# Substitutions in a nanobody modelled against a Bacillales DUF1273 protein

The site on this DUF1273 domain-containing protein from Bacillales posed a mixed chemical problem: hydrophobic side chains lay among acidic and basic ones, so a binder had to cover nonpolar surface without stranding charges. All structures and outcomes here were computed, and none was measured in an assay.

Target: MEKAIIHIGFTGHRPKKLGGYNLNTQGYLNLQEDLETYIQRLLDAGFKEVVGHSGLALGGDTVWSKAILAMKEKHPGRVLFHAEIPMMEQPNAWFKQSDIDFWHEQVERADFKSVYGSLEGVDENKRRKLASKFLDLRNEGMLDHSDILLALYDGSSGGTGNAVKYAKKINLVTHTVHPSVYF

Starting nanobody: QVQLVETGGGLVQAGGSLRLSCAASGNLAEFKIAGWYRQAPGKQRELVAAILSNGITNYADSVQGRFTISRDNAKNAVYLQMNSLTPEDTAVYFCNAYRFVRTRDDPNREYWGQGTQVTVSS

Co-folded model of the target and the binder:
């Protein structure tokens, strides 16, 4: 099937299963460089637009977002950022203010946004379960719009594993990279 | 180490057809992007066609509708069917493949063949 616009979805582990919470370490920088190179090779392959879809989670998603935004700046109009937001409250409980600030920066710089739910007015004892539902809906919605899934995935159970299972269910080609390549 | 070898080039009259093949010595399934490029004398190498691991394709405007790229991971090969050839298609045609992740034994992620000459006479 011939396409001028290619949509790349991403799922990846949280920092605990990667190189930790300092995203300026060499493993994370090497990962970002390889993701940027992948985008460049898609542009070299003649795609007029590459749309990177990020779930905005800490960890793998953060590095992917950095790669998309860097390539968007380098190639205006050819690399676009689609923010796949489970709910607007996603960063509210994060520990580091710089992570919260970067979440808002990603949303502000996005060319497209999808929001899958809201925690507004939800009782505290129900928020965790509802948030988990919105994270799942975000993953499925993103993958339904993707041509290819990139997965930073070690095979273990969890949200990334569930996303990879969903990709298989819908016959979405997945390029899996084991974290040990970088960490 | 991966090698790409192109075959199927040659001399053909305008309006004719050729089928190029690119055989990979390594596992082509590892390569997420494969493609054909061409270079005419005095010109820069340009994209002809690309194919992704899921079968998605892209073509240069100048060849669209006339050329078809395909890949067969079981045969470890990438193909370019070239129809309705014109003298402007005369060039050396190169196969290219890209993988996202290096291997322990091979740090390279991009490979080029040595090229095959296609000459279209009027």
């Amino acid at each position: 099937m011939e396409k001028a616009i290619i949509h790349i979805g991403f799922t990846g582990h949280r920092p605990k299963k990667l190189g930790g919470y300092n995203l300026n370490t060499q493993g994370y920088l090497n990962l970002q460089e390889d993701l940027e190179t992948y985008i460049q090779r898609l542009l070299d392959a003649g795609f007029k637009e590459v749309v990177g879809h990020s779930g905005l989670a800490l960890g793998g998603d953060t590095v992917w977002s950095k790669a998309i935004l860097a390539m968007k700046e380098k190639h205006p109009g050819r690399v676009l950022f689609h923010a796949e937001i489970p709910m607007m409250e996603q960063p509210n409980a994060w520990f580091k203010q710089s992570d919260i600030d970067f979440w808002h920066e990603q949303v502000e710089r996005a060319d497209f946004k999808s929001v899958y739910g809201s925690l507004e007015g939800v009782d505290e004892n129900k928020r965790r379960k509802l948030a988990s539902k919105f994270l799942d809906l975000r993953n499925e919605g993103m993958l339904d719009h993707s041509d290819i899934l990139l997965a930073l995935y070690d095979g273990s159970s969890g949200g990334t594993g569930n996303a990879v299972k969903y990709a298989k269910k819908i016959n979405l080609v997945t390029h899996t990279v084991h974290p040990s390549v970088y960490f | 180490q991966v090698q790409l070898v192109e075959t199927g080039g040659g001399l053909v009259q305008a309006g004719g057809s050729l089928r190029l093949s690119c055989a990979a010595s390594g596992n082509l399934a590892e390569f997420k992007i494969a493609g054909w490029y061409r270079q005419a004398p005095g010109k820069q190498r340009e994209l002809v066609a690309a194919i992704l691991s899921n079968g998605i394709t892209n073509y240069a405007d100048s060849v669209q509708g006339r050329f078809t790229i395909s890949r067969d991971n079981a045969k470890n090969a990438v193909y370019l069917q070239m129809n309705s050839l014109t003298p402007e298609d005369t060039a050396v045609y190169f196969c290219n493949a890209y993988r996202f992740v290096r291997t322990r034994d091979d740090p390279n992620r991009e490979y080029w063949g040595q090229g095959t000459q296609v000459t279209v006479s009027s």

Residues were numbered sequentially along each chain, without an antibody numbering scheme. Each design was built from and compared with the incumbent, the best design so far, initially the starting nanobody.

## G55->R + Y98->L + R109->Y

This design was predicted to be strongly deleterious. In CDR3, Y98 had rested against target T37, Y38 and R41, and R109 had formed a salt bridge with target D34. Losing both ring and charge may have been costly, but no reliable pose emerged to show this.

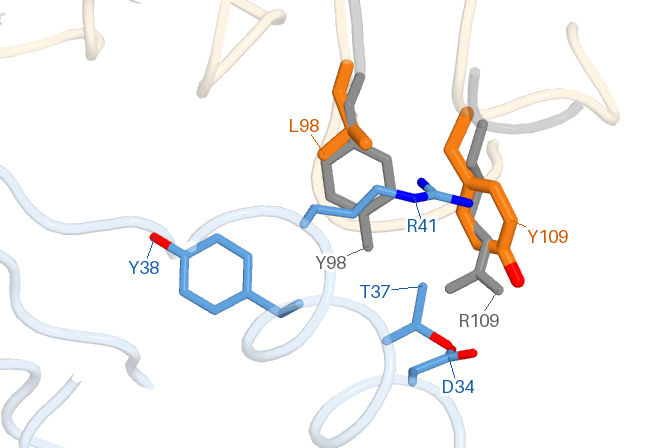
Y98->L and R109->Y near target D34, T37, Y38 and R41, with old side chains gray, new ones orange and target residues blue. Here and below, any dashes link polar atoms that lie close in one sampled model; the description keeps to bonds found in a majority of the models.

## I33->Y + L52->V + N58->D

The modelled interaction got much weaker. Binder I33 had touched target R41 and L42, L52 had lain against hydrophobic target I6, L42, F47 and I148, and N58 had hydrogen-bonded to the target backbone at A45 and G46. The variant could not be placed confidently, leaving the cause unresolved.

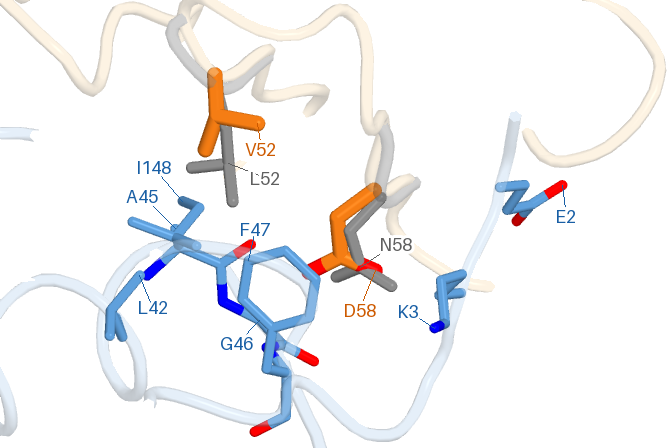
N58->D and L52->V laid onto the earlier pose, near target E2, L42, G46, F47 and I148.

## G55->L + N58->Q + F100->L

Together these were predicted to be harmful. Binder L55 gained a backbone hydrogen bond with target M1, and L100 kept part of the phenylalanine's footprint. The longer Q58 bonded to the backbone of target K3 instead of A45 and G46, while binder L52 and I56 lost target I6, suggesting that CDR2 sat less snugly.

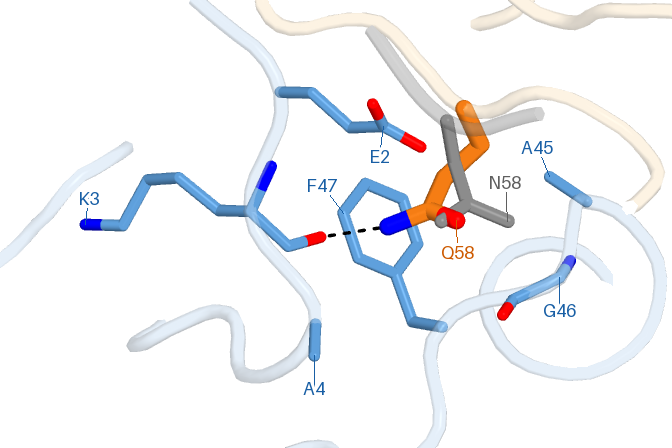
N58->Q near target K3, A45, G46 and F47.

## N54->S + F100->D + R109->Q

A large predicted weakening followed. Binder S54 lost the asparagine's hydrogen bond to the backbone of target D147, and Q109 gave up the salt bridge to target D34. Binder D100 only grazed the target, where a carboxylate probably suited neither the nonpolar surface nor nearby D34.

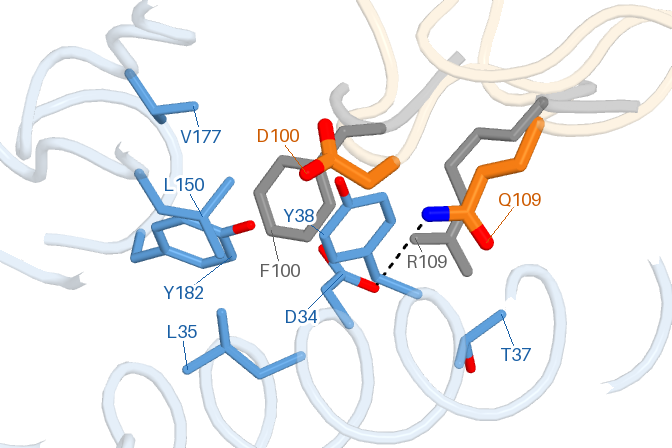
F100->D and R109->Q near target D34, L35, Y38 and V177.

## A34->L + F100->L

This pair was predicted to be beneficial and became the incumbent. Binder L100 kept target Y38 and V177 while releasing D34 and L35, and binder R109 added packing against target D34. Binder position 34 made no lasting contact before or after. Leucine evidently fitted at 100, but the gain could not be assigned to either substitution alone.

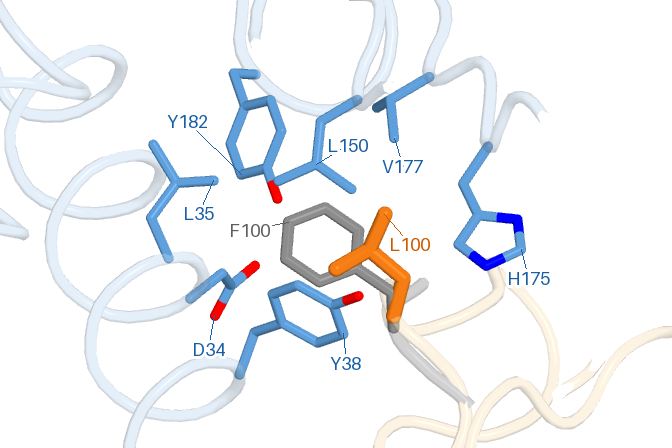
F100->L near target D34, L35, Y38 and V177.

## V101->T + R104->E

The predicted effect was neutral, so the incumbent stayed. Threonine, similar in shape to valine, preserved the contact with target V177. Binder position 104 stayed clear of the target, which may explain why reversing its charge was tolerated.

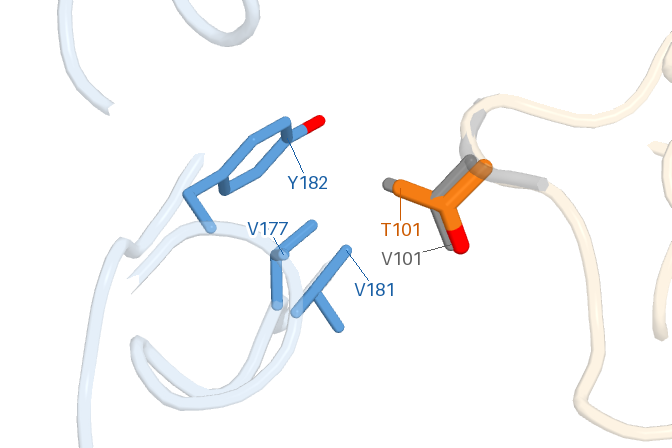
V101->T near target V177, V181 and Y182.

## N58->D + V101->I + R109->K

These substitutions were predicted to be very harmful. Binder I101 additionally reached target V181, and K109 kept the salt bridge to target D34 but lost the arginine's packing there and on T37. Binder D58 lost the hydrogen bond to target G46 and approached target E2. Aspartate cannot donate to a backbone carbonyl, and repulsion from E2 plausibly added to the cost.

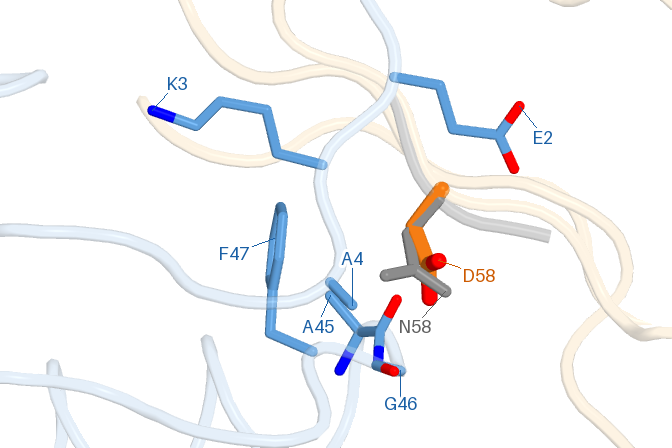
N58->D near target E2, G46 and F47.

## V101->T + T103->R + R104->E

The modelled interaction was essentially unchanged, and nothing was carried forward. Binder T101 again met target V177, while positions 103 and 104 had no persistent target contact with either set of side chains.

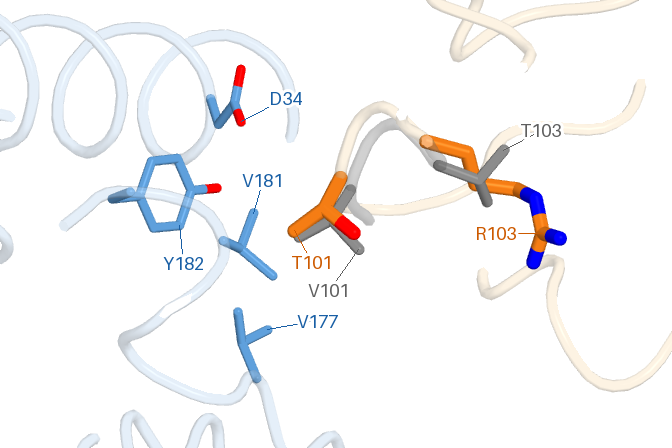
V101->T and T103->R, shown with target D34, V177, V181 and Y182.

## K32->V + L52->M + G55->K

The prediction for this design was deleterious. Binder V32 added contact with target Y38 and M52 with target I148, but K55 lost the glycine's backbone hydrogen bond to target M1. Binder I33, A50 and T57 also lost contacts, so local gains may have come at the expense of the overall fit.

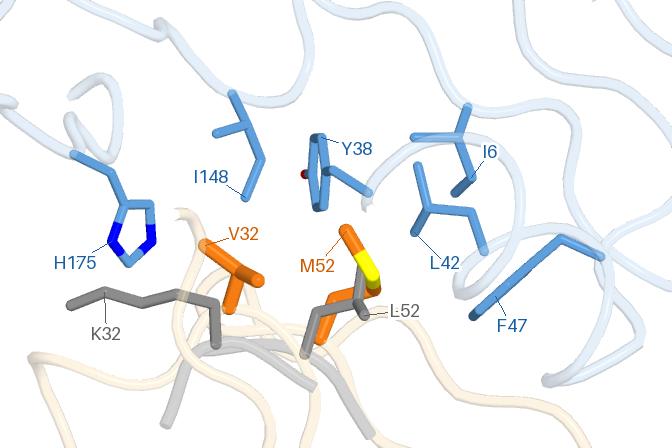
L52->M and K32->V near target I6, Y38, L42, F47, I148 and H175.

## V101->T + T103->R + P107->G

The modelled interaction got stronger, making this the incumbent. Binder T101 kept target V177, and neither R103 nor G107 engaged the target steadily. Elsewhere, binder R102 and R109 gained salt bridges to target E33 and L52 regained target I148, although S53 lost its hydrogen bond to target H175.

Replacing proline with flexible glycine may have let CDR3 settle against the acidic helix. However, the earlier design with T101 and R103 also carried E104, so the glycine's contribution was not isolated.

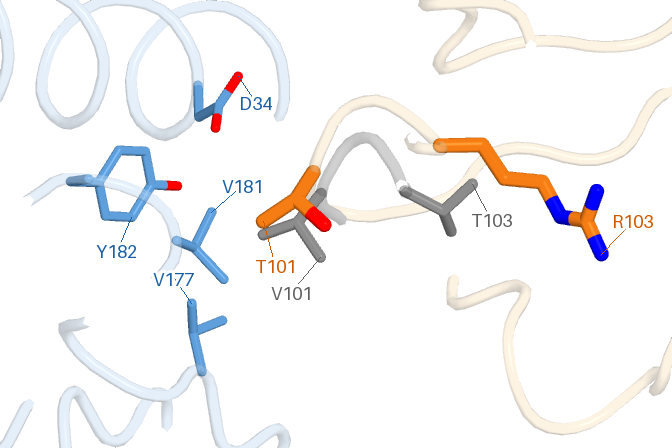
V101->T and T103->R, shown with target D34, V177, V181 and Y182.

## K32->Q + R109->H

The pair was predicted to be harmless but did not displace the incumbent. Binder H109 replaced salt bridges to target E33 and D34 with a hydrogen bond to D34. Binder Q32 gained contact with target Y38 and, like S53, a hydrogen bond to target H175, perhaps offsetting the lost charge pairing.

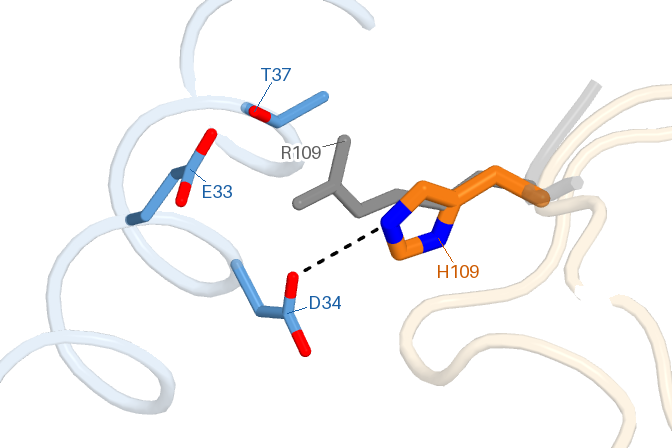
R109->H near target E33, D34 and T37.

## N54->Q + T57->I + L100->I

Here the modelled interaction got weaker. Binder Q54 lost the asparagine's hold on target D147, I148 and V173, and L52 slipped from target I6 and L42. Binder I57 only brushed the target, and I100 exchanged target V177 for H175. Length may have mattered at 54, since glutamine offered the same amide.

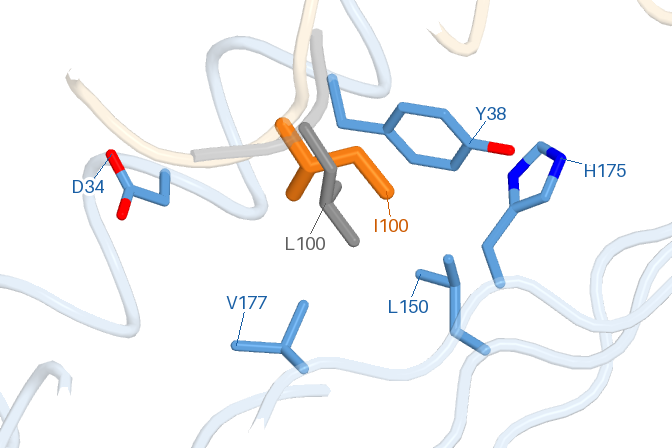
L100->I near target Y38, H175 and V177.

## N58->Y + L100->I + E110->R

This combination was predicted to be severely deleterious. The nanobody adopted a different pose, with Y58 against target V122, K126 and L130, I100 against target S114 and Y116, and R110 paired with target E120. Binder E110 had paired with target R41, so the charge reversal, like the added bulk at 58, may have disfavored the original site.

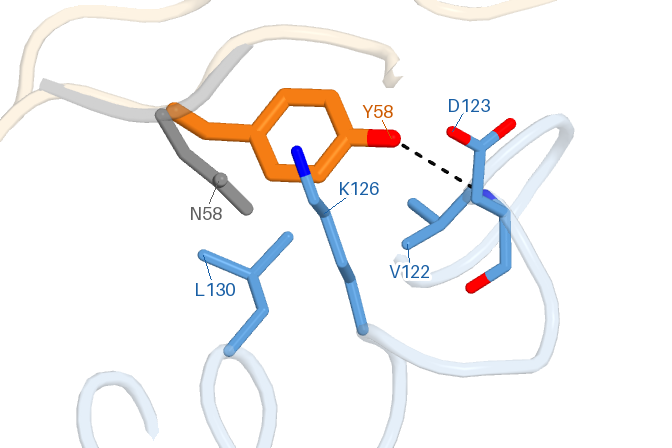
N58->Y, with the old binder laid onto the new pose, near target V122, D123, K126 and L130.

## K32->R + T101->R + R104->E

The net predicted effect was harmful. Binder R32 hydrogen-bonded to target H175, and R101 left target V177 for V181, Y182 and a salt bridge with D34, while E104 hardly reached the target. Binder R102 and R109 both lost target E33, suggesting that the new charges rearranged the loop's pairings unfavorably.

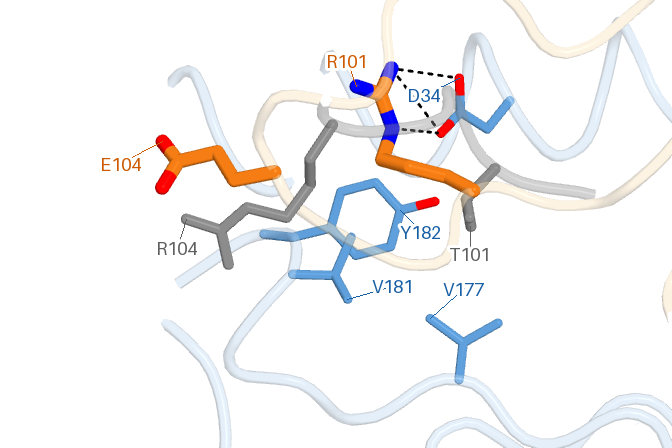
T101->R and R104->E near target D34, V177, V181 and Y182.

## S53->R + L100->I + E110->T

The model again gave a weaker interaction. Binder R53 leaned on target H175, but T110 reduced the salt bridge with target R41 to a hydrogen bond. Binder I100 once more traded target V177 for H175, hinting that its branching suited this spot less well than leucine's.

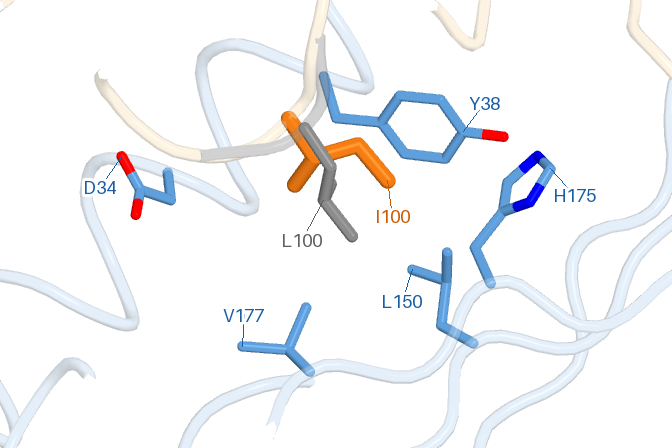
L100->I near target Y38, H175 and V177.

## R102->Y + R109->F

Predicted binding fell sharply. Binder R102 had paired with target E33, and R109 with both E33 and D34, whereas the aromatic replacements made only glancing contacts. Removing both positive charges probably left this acidic patch without a partner.

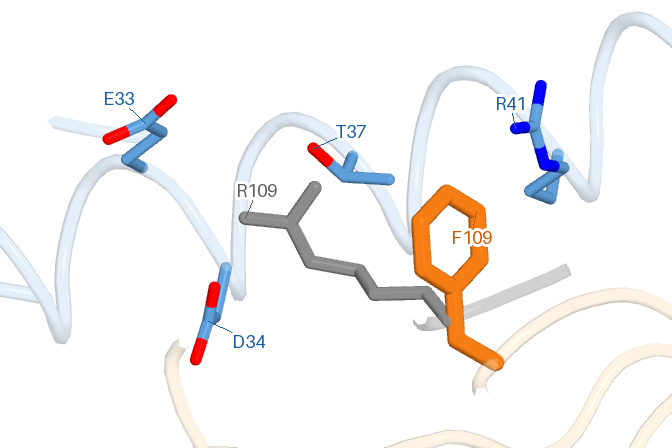
R109->F near target E33, D34, T37 and R41.

## What the predictions favored

The best design carried A34->L + F100->L + V101->T + T103->R + P107->G. It had a confidently modelled interface and was predicted to be far better than the start.

Final nanobody: QVQLVETGGGLVQAGGSLRLSCAASGNLAEFKILGWYRQAPGKQRELVAAILSNGITNYADSVQGRFTISRDNAKNAVYLQMNSLTPEDTAVYFCNAYRLTRRRDDGNREYWGQGTQVTVSS

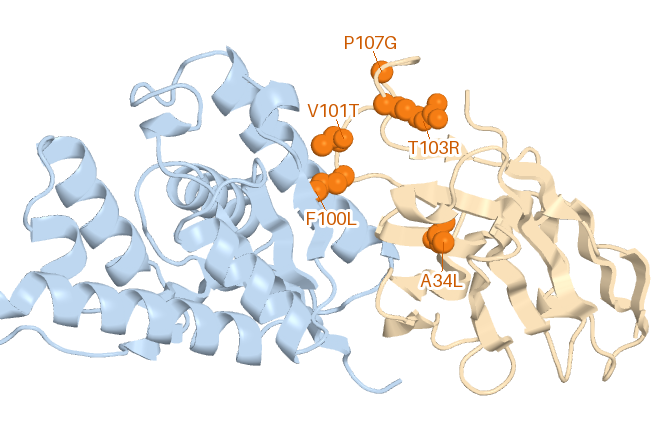
The final complex, with the target pale blue, the binder pale orange and side chains differing from the start as orange spheres.

Because substitutions always came in groups, preferences at single positions remained inferences. The predictions favored nonpolar binder I33, L52 and I56 over the patch around target I6, L42, F47 and I148, flanked by short amides, N54 and N58, bonding to the target backbone. In CDR3 they favored aromatic Y98 and aliphatic L100 against target Y38, with a compact residue at 101 beside target V177. Charges were best matched, with binder R102 and R109 facing target E33 and D34, and binder E110 facing target R41, although histidine at 109 was tolerated alongside Q32.

Designs fared worse when they carried acid at binder 58 or 100, isoleucine at 100, aromatics in place of those arginines, or any tested replacement of N54, G55, N58 or E110.